Scientist: What is the target, and where does the binder sit?

Colleague: It is an RNA polymerase sigma-70 factor from Odoribacteraceae, or possibly one domain of it. A 93-residue helical minibinder lies against a mostly helical site in the target's C-terminal half. All structures and outcomes here are computed, not measured, and may be mistaken.

Scientist: The target sequence is: MKTKEEIFIEQINLKRREAYHELFRRFYRSLVIFALKYIDEQGEAEDIVQELFVSVWEKEEKFMSYASFRVFLYNAVRNTCLNRIKHKKVEEKYAAYRQLHPENPELDDYDIMEEEIYRGLFKTIDELPPRCKEIFLLHLDGKKNEEIAAQLKITLLTVKTQKKKALRYIREKMQDFGLLYILLI

The starting binder is: SDEDREEAREVQERWRTAPESEMLAVLVAMLRLARSLLRRRGPDDEQARRFARALVDAAGILYGAAVDDDPDNEEAIAEFAELYPELRAILDR

Computed backbone of the complex, before any changes:
């Protein structure tokens, strides 16, 4: 029997309207909170996430798994935010003559603890060494070790070794985060 | 609650200190923590659901790598296989 997550990804791939509503319900708030770590304006952060959701509907390639879909969403928001920061630095260079810029918004009462776990995990996956990252992302796409080995023309042992390296790297980078926030409730 | 805090500290300590070959057991402990939070706070408590969802998602993402390093841990594999779908069903409603 297919899980609710598998059904959701199938519906995303079929471009069903019900999946669009579920995409918004599941991810909008989390992705906006994530974007606000880079972008200091609520409206701009919301625009970035909305544009991403439109691009999901325009994407011709299919998503293979819920896990890889989540990695895609967070990475896309991050990359767009970084690009917007580069553009803002150019605008601020010209706007320095105005002298007034709103200070960074205070951190909202959004679900900070949930976001910190996801931010830490996906940032750490993004920072993996190139071969390690490549293998780990194929794993998240649902590929079995043998399939990854065949696709990349490497040994099964190399696939397992790189997945182990990824786990070690993630654990080292996330050593103290996430669980501390549970102590606050 | 103090019970939630103590359980979270125990899981965090295992996350920090367990050998890599035991990480599958740590992921199972994360799932148990998620279940405990939902049972104590109720399945409709939004904050508990958010924390539980984050724990379950992280465990799912890391499971494949952890099981590769600990493939003979039949007890942990079986418990993961029972807990993960159950928690997904509760959290995805």
């Amino acid at each position: 029997m297919k899980t609710k997550e598998e059904i959701f990804i199938e519906q995303i791939n079929l471009k069903r309207r019900e999946a669009y509503h579920e995409l918004f319900r599941r991810f909008y708030r989390s992705l906006v909170i994530f974007a606000l770590k880079y972008i200091d304006e609520q409206g701009e952060a919301e625009d970035i996430v909305q544009e991403l959701f439109v691009s999901v509907w325009e994407k011709e390639e299919k998503f293979m798994s819920y896990a890889s879909f989540r990695v895609f969403l967070y990475n896309a928001v991050r990359n767009t935010c970084l690009n917007r920061i580069k553009h803002k630095k150019v605008e601020e260079k010209y706007a320095a003559y105005r002298q007034l810029h709103p200070e960074n918004p205070e951190l909202d009462d959004y679900d900070i603890m949930e976001e910190e776990i996801y931010r830490g995990l996906f940032k750490t996956i993004d920072e993996l060494p190139p071969r390690c990252k490549e293998i780990f992302l194929l794993h998240l796409d649902g590929k079995k070790n043998e399939e990854i080995a065949a696709q990349l023309k490497i040994t099964l042992l190399t696939v397992k070794t790189q997945k182990k390296k990824a786990l070690r790297y993630i654990r080292e980078k996330m050593q103290d985060f996430g669980l501390l926030y549970i102590l606050l409730i | 609650s103090d019970e939630d805090r103590e359980e979270a500290r125990e899981v965090q300590e295992r996350w920090r200190t367990a050998p890599e070959s035991e990480m599958l057991a740590v992921l199972v402990a994360m799932l148990r923590l998620a279940r405990s939070l939902l049972r104590r706070r109720g399945p409709d408590d939004e904050q508990a659901r958010r924390f539980a969802r984050a724990l379950v998602d992280a465990a799912g993402i890391l499971y494949g790598a952890a099981v590769d390093d600990d493939p003979d841990n039949e007890e942990a594999i079986a418990e993961f296989a029972e807990l993960y779908p159950e928690l997904r069903a509760i959290l995805d409603r």

In the first round, what does R88I do to the binder?

Colleague: It comes out about level in the prediction, so the starting design remains the current lead. Arginine 88, in helix 4, forms a salt bridge with target E5, which isoleucine only grazes. That bridge seems dispensable, although a new one between binder R50 and target E114 may compensate.

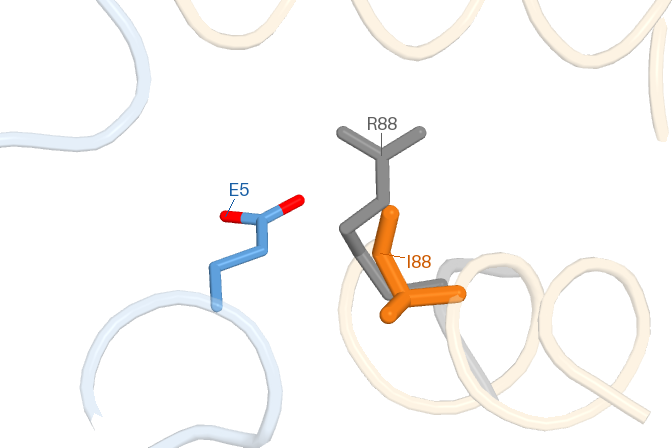
R88I near target E5, with the old side chain gray, the new one orange and target residues blue. In every panel, a dashed line is a polar contact in that particular model; the description keeps to bonds found in a majority of the models.

Scientist: What about M23Y+R41E+G64Y+R88L?

Colleague: The calculation disfavors it, and it is dropped. In the current lead, M23 in helix 2 rests against target L167 and R171, and R88 pairs with target E5, while R41 and G64 hardly reach the target. The variant has no reliable pose, so its contacts cannot tell us which change hurts.

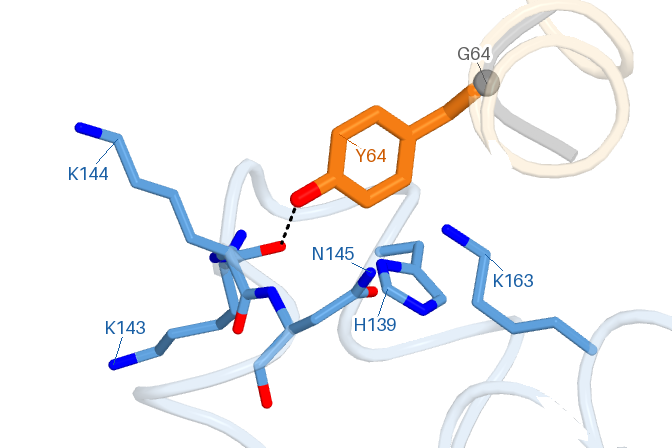
G64Y near target H139, N145 and K163.

Scientist: And R5M+W15Y+R16Y+F51Y?

Colleague: That is expected to be a much weaker binder and is discarded. It replaces four interface residues. In helix 1, R5 and W15 hydrogen-bond to the target backbone at L183 and M174, and R16 pairs with target D176. In helix 3, F51 lies against target M113 and I182. Disturbing so much is plausibly costly, but the new arrangement is too uncertain to describe.

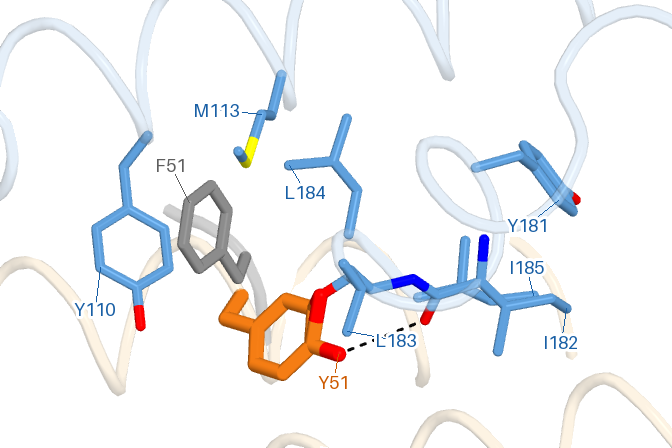
F51Y among target Y110, M113 and I182.

Scientist: How does D4Q+Q12R+E20D+R53M fare?

Colleague: It comes out behind in the prediction and is set aside. Binder D4 and R53 start with marginal contacts, but Q12 sits on target L179, and E20 forms a salt bridge with target R168. The shorter aspartate might miss that partner, though without a trustworthy pose this is a guess.

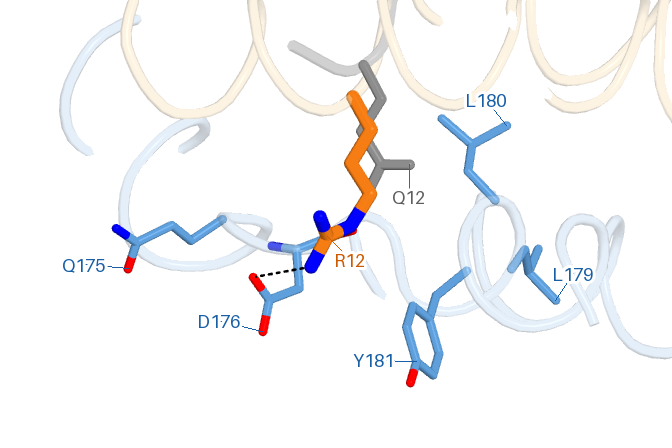
Q12R near target Q175, D176 and L179.

Scientist: What happens with V11P+G64N?

Colleague: The pair is predicted to destabilize the complex, so the current lead stands. Binder V11 has no lasting target contact, and G64 only brushes target H139 and K163. Proline lacks a backbone amide hydrogen and could disrupt helix 1, but the variant cannot be placed confidently and neither change is tested alone.

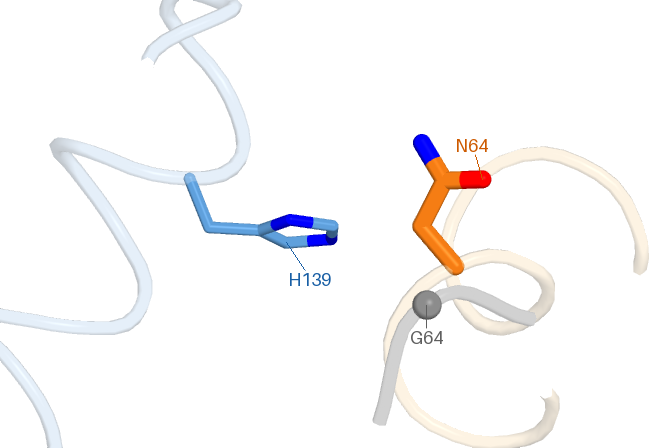
G64N beside target H139.

Scientist: And Q47R?

Colleague: The calculation finds little difference, and it is not kept. This helix 3 glutamine lies on target I185, whereas arginine lies on target Y110 and pairs with E106. Binder R50 also gains a bridge to target E114, while D92 loses its hydrogen bond to target K4. Extra salt bridges apparently guarantee nothing.

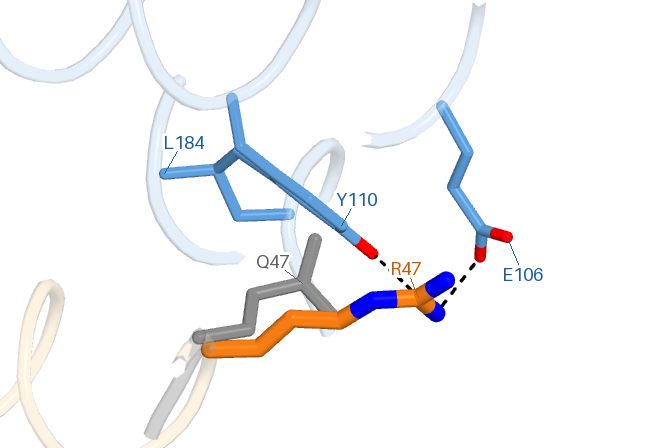
Q47R near target E106 and Y110, with the old binder laid onto the new pose.

Scientist: What does A54P do?

Colleague: It is predicted to stabilize the complex and becomes the current lead. Alanine here in helix 3 touches target I117 and Y118. Proline keeps both and adds target E114, which also gains a salt bridge from binder R53. Farther away, binder D92 trades target K4 for R26 and Y66. Proline often strains a helix, but here the ring's snugger fit may outweigh that cost.

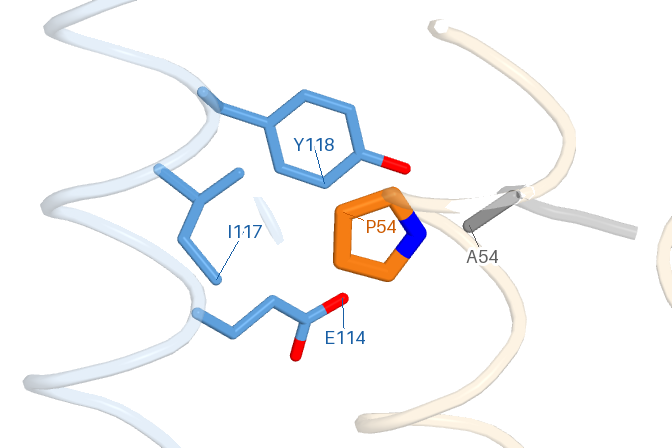
A54P with target E114, I117 and Y118.

Scientist: How about D4W+W15L+A18Y+L33M?

Colleague: That set is disfavored by the calculation and left behind. Binder W15 lies against target R171 and F177 and hydrogen-bonds to the backbone of M174. Leucine touches target M174 and Q175 but has no side-chain donor. In the binder's loop, Y18 settles on target R171 and Q175, yet positions 15 and 18 both lose their backbone hydrogen bonds to R171, and the pose shifts. Positions 4 and 33 make little or no contact, so the lost bonds are a plausible cause.

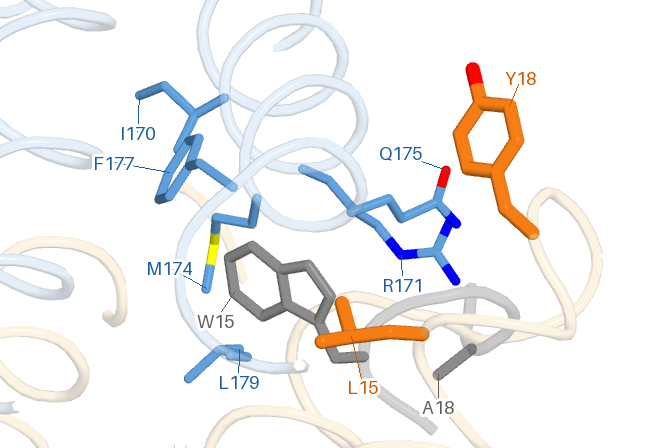
W15L and A18Y around target R171, M174 and Q175.

Scientist: What comes of G60D+A89P?

Colleague: It comes out ahead in the prediction, and both changes carry forward. Neither old residue contacts the target consistently. Now D60 in helix 3 skims target A67, and P89 in helix 4 skims target K4. Binder R50 gives up packing against target D111 and gains a bridge to E114. Such modest differences don't clearly explain the gain.

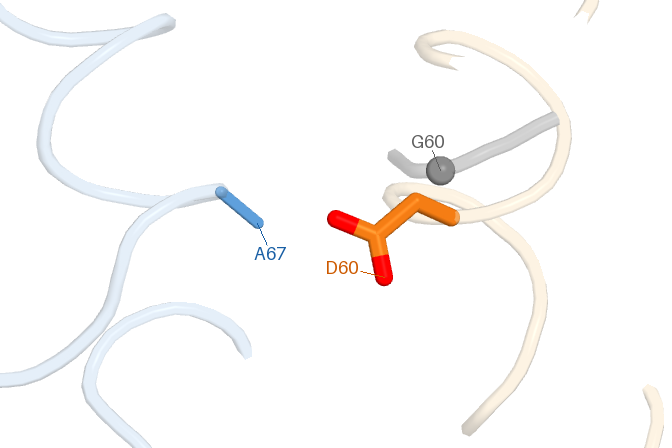
G60D beside target A67.

Scientist: And L37W+R93Q?

Colleague: It is expected to be a weaker binder, so neither stays. L37 in helix 2 just reaches target I185, whereas tryptophan finds no steady partner. Binder position 93 keeps its backbone hydrogen bond to target R25. Elsewhere, binder D69 gains a bridge to target K164, but A8, E20 and F51 lose contacts with target I182, R171 and Y181, respectively. Perhaps the bulky ring disturbs its neighbors.

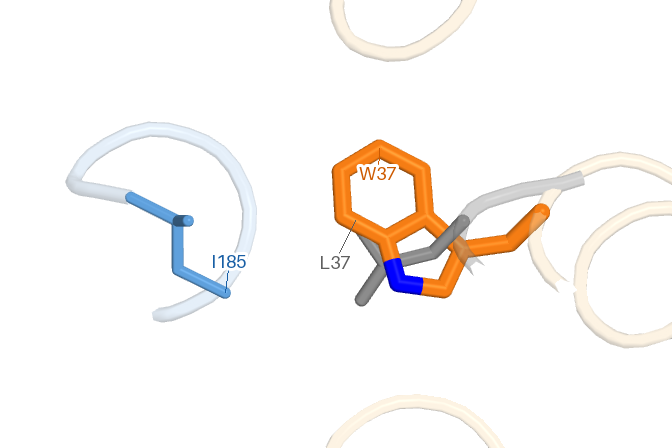
L37W near target I185.

Scientist: What about F51L+A58I+G64E+D69L?

Colleague: The calculation favors it, making it the current lead. All four lie in helix 3. Position 51 keeps target I185 and exchanges Y181 and I182 for Y110. Position 58 leaves target F177 for light contact with I117, L121 and M174. E64 forms a salt bridge with target K163, which glycine scarcely reached. L69 lies on target K164, as aspartate did, and extends to L167. A lysine offers both a charged tip and a nonpolar stem, which may be why glutamate and leucine both suit this patch, but no single change can be credited.

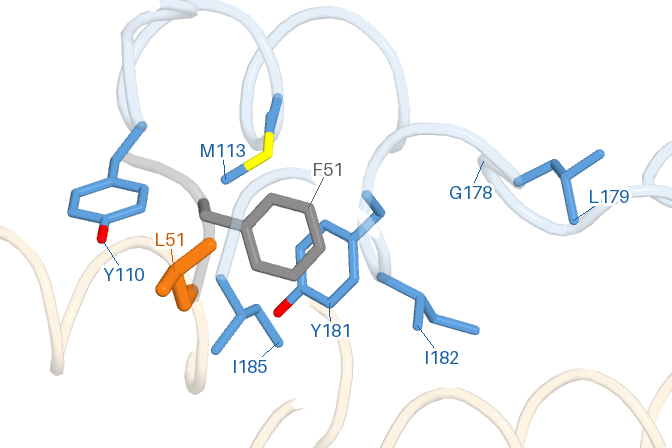
F51L among target Y110, Y181, I182 and I185.

Scientist: How does R41Q+R53K+L62F+D92P turn out?

Colleague: It comes out far behind in the prediction and is dropped. Binder R53 pairs with target E114, while lysine instead hydrogen-bonds to target Y118 and sits near the like-charged R70. F62 retains leucine's contacts with target L167 and I170 and adds F136, but binder P54, I61 and L69 lose their packing against target E114, L121 and L167, respectively. Positions 41 and 92 stay off the interface. Crowding and charge repulsion may both contribute.

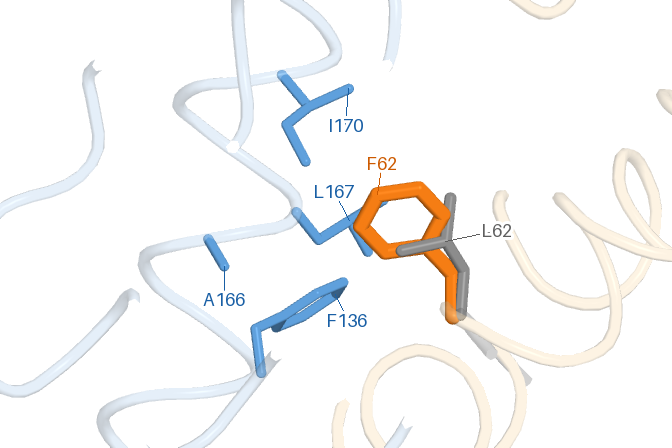
L62F with target F136, L167 and I170.

Scientist: What does W15Y do alone?

Colleague: It is predicted to destabilize the complex, so tryptophan stays. Tyrosine preserves the backbone hydrogen bond and packing with target R171 and even adds M174 and Q175, while binder R5 moves its packing from target I185 to L183. The contacts don't explain the loss, though tryptophan's larger ring may fit better.

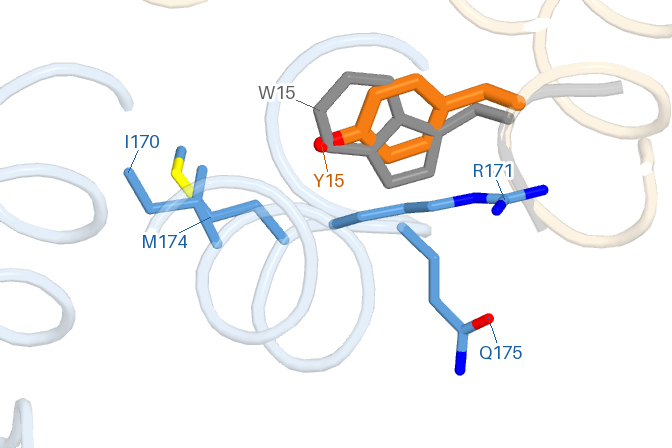
W15Y near target R171, M174 and Q175, with the old binder laid onto the new pose.

Scientist: And R5W+L69D?

Colleague: The calculation strongly disfavors it, and the current lead holds. Binder R5 rests on target I185 and hydrogen-bonds to its backbone, whereas tryptophan only leans on target L184. Restoring aspartate at binder position 69 makes a salt bridge with target K164 but gives up L167. Either loss could matter, and the bridge does not rescue the pair.

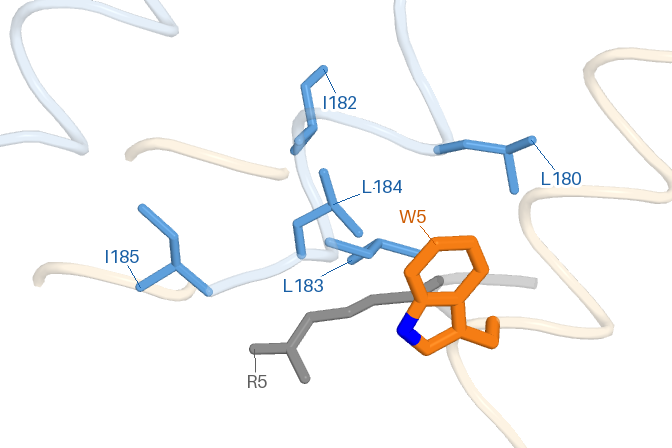
R5W near target L183, L184 and I185.

Scientist: What happens with L24I+M30F?

Colleague: That is expected to be a weaker binder and is not adopted. Neither helix 2 position holds a target contact before or after, so the interface offers no explanation. Packing within the binder may suffer.

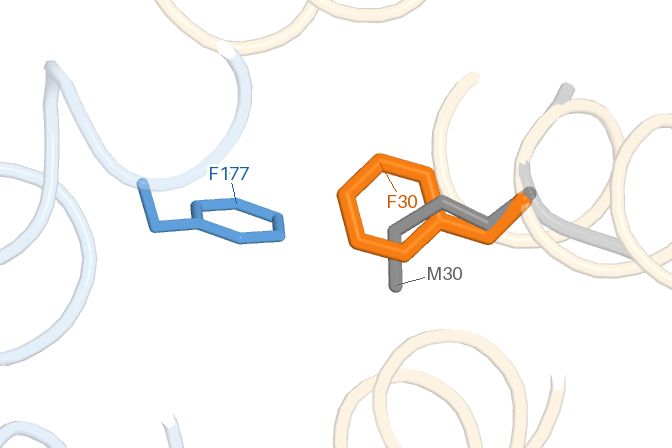
M30F with target F177.

Scientist: Which design is best overall?

Colleague: The one carrying F51L+A54P+A58I+G60D+G64E+D69L+A89P. It comes out far ahead of the start in the prediction, with a confidently modelled interface.

Its sequence is: SDEDREEAREVQERWRTAPESEMLAVLVAMLRLARSLLRRRGPDDEQARRLARPLVDIADILYEAAVDLDPDNEEAIAEFAELYPELRPILDR

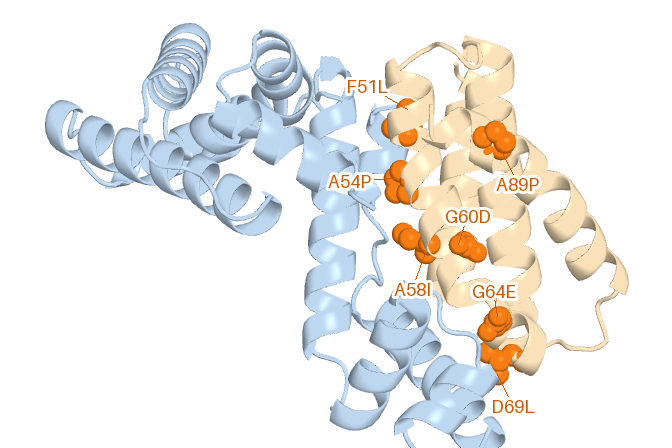
The final complex, with the target pale blue, the binder pale orange and side chains that differ from the start as orange spheres.

Scientist: So what does this target want from a binder?

Colleague: The predictions favor a helix 3 face of small to medium nonpolar side chains: L51 against target Y110 and I185, P54 against I117 and Y118, I61 against L121, F136 and L140, and L62, A65 and L69 around target L167. Of the retained changes, only A54P is shown to help alone.

Around that face, they favor complementary polar groups. Binder R50 and R53 pair with target D111 and E114, binder E20 and E64 pair with target R168 and K163, and binder D57 hydrogen-bonds to target Y118. From helix 1 and the following loop, R5 holds the target's terminal backbone, while W15 and A18 hold target R171.

They argue against replacing W15, even with tyrosine. More tentatively, since these changes come in groups, avoid aromatics at binder positions 5, 18 and 62, lysine at 53, proline at 11, and extra bulk in helix 2. An added salt bridge is not by itself a reason to expect stronger binding.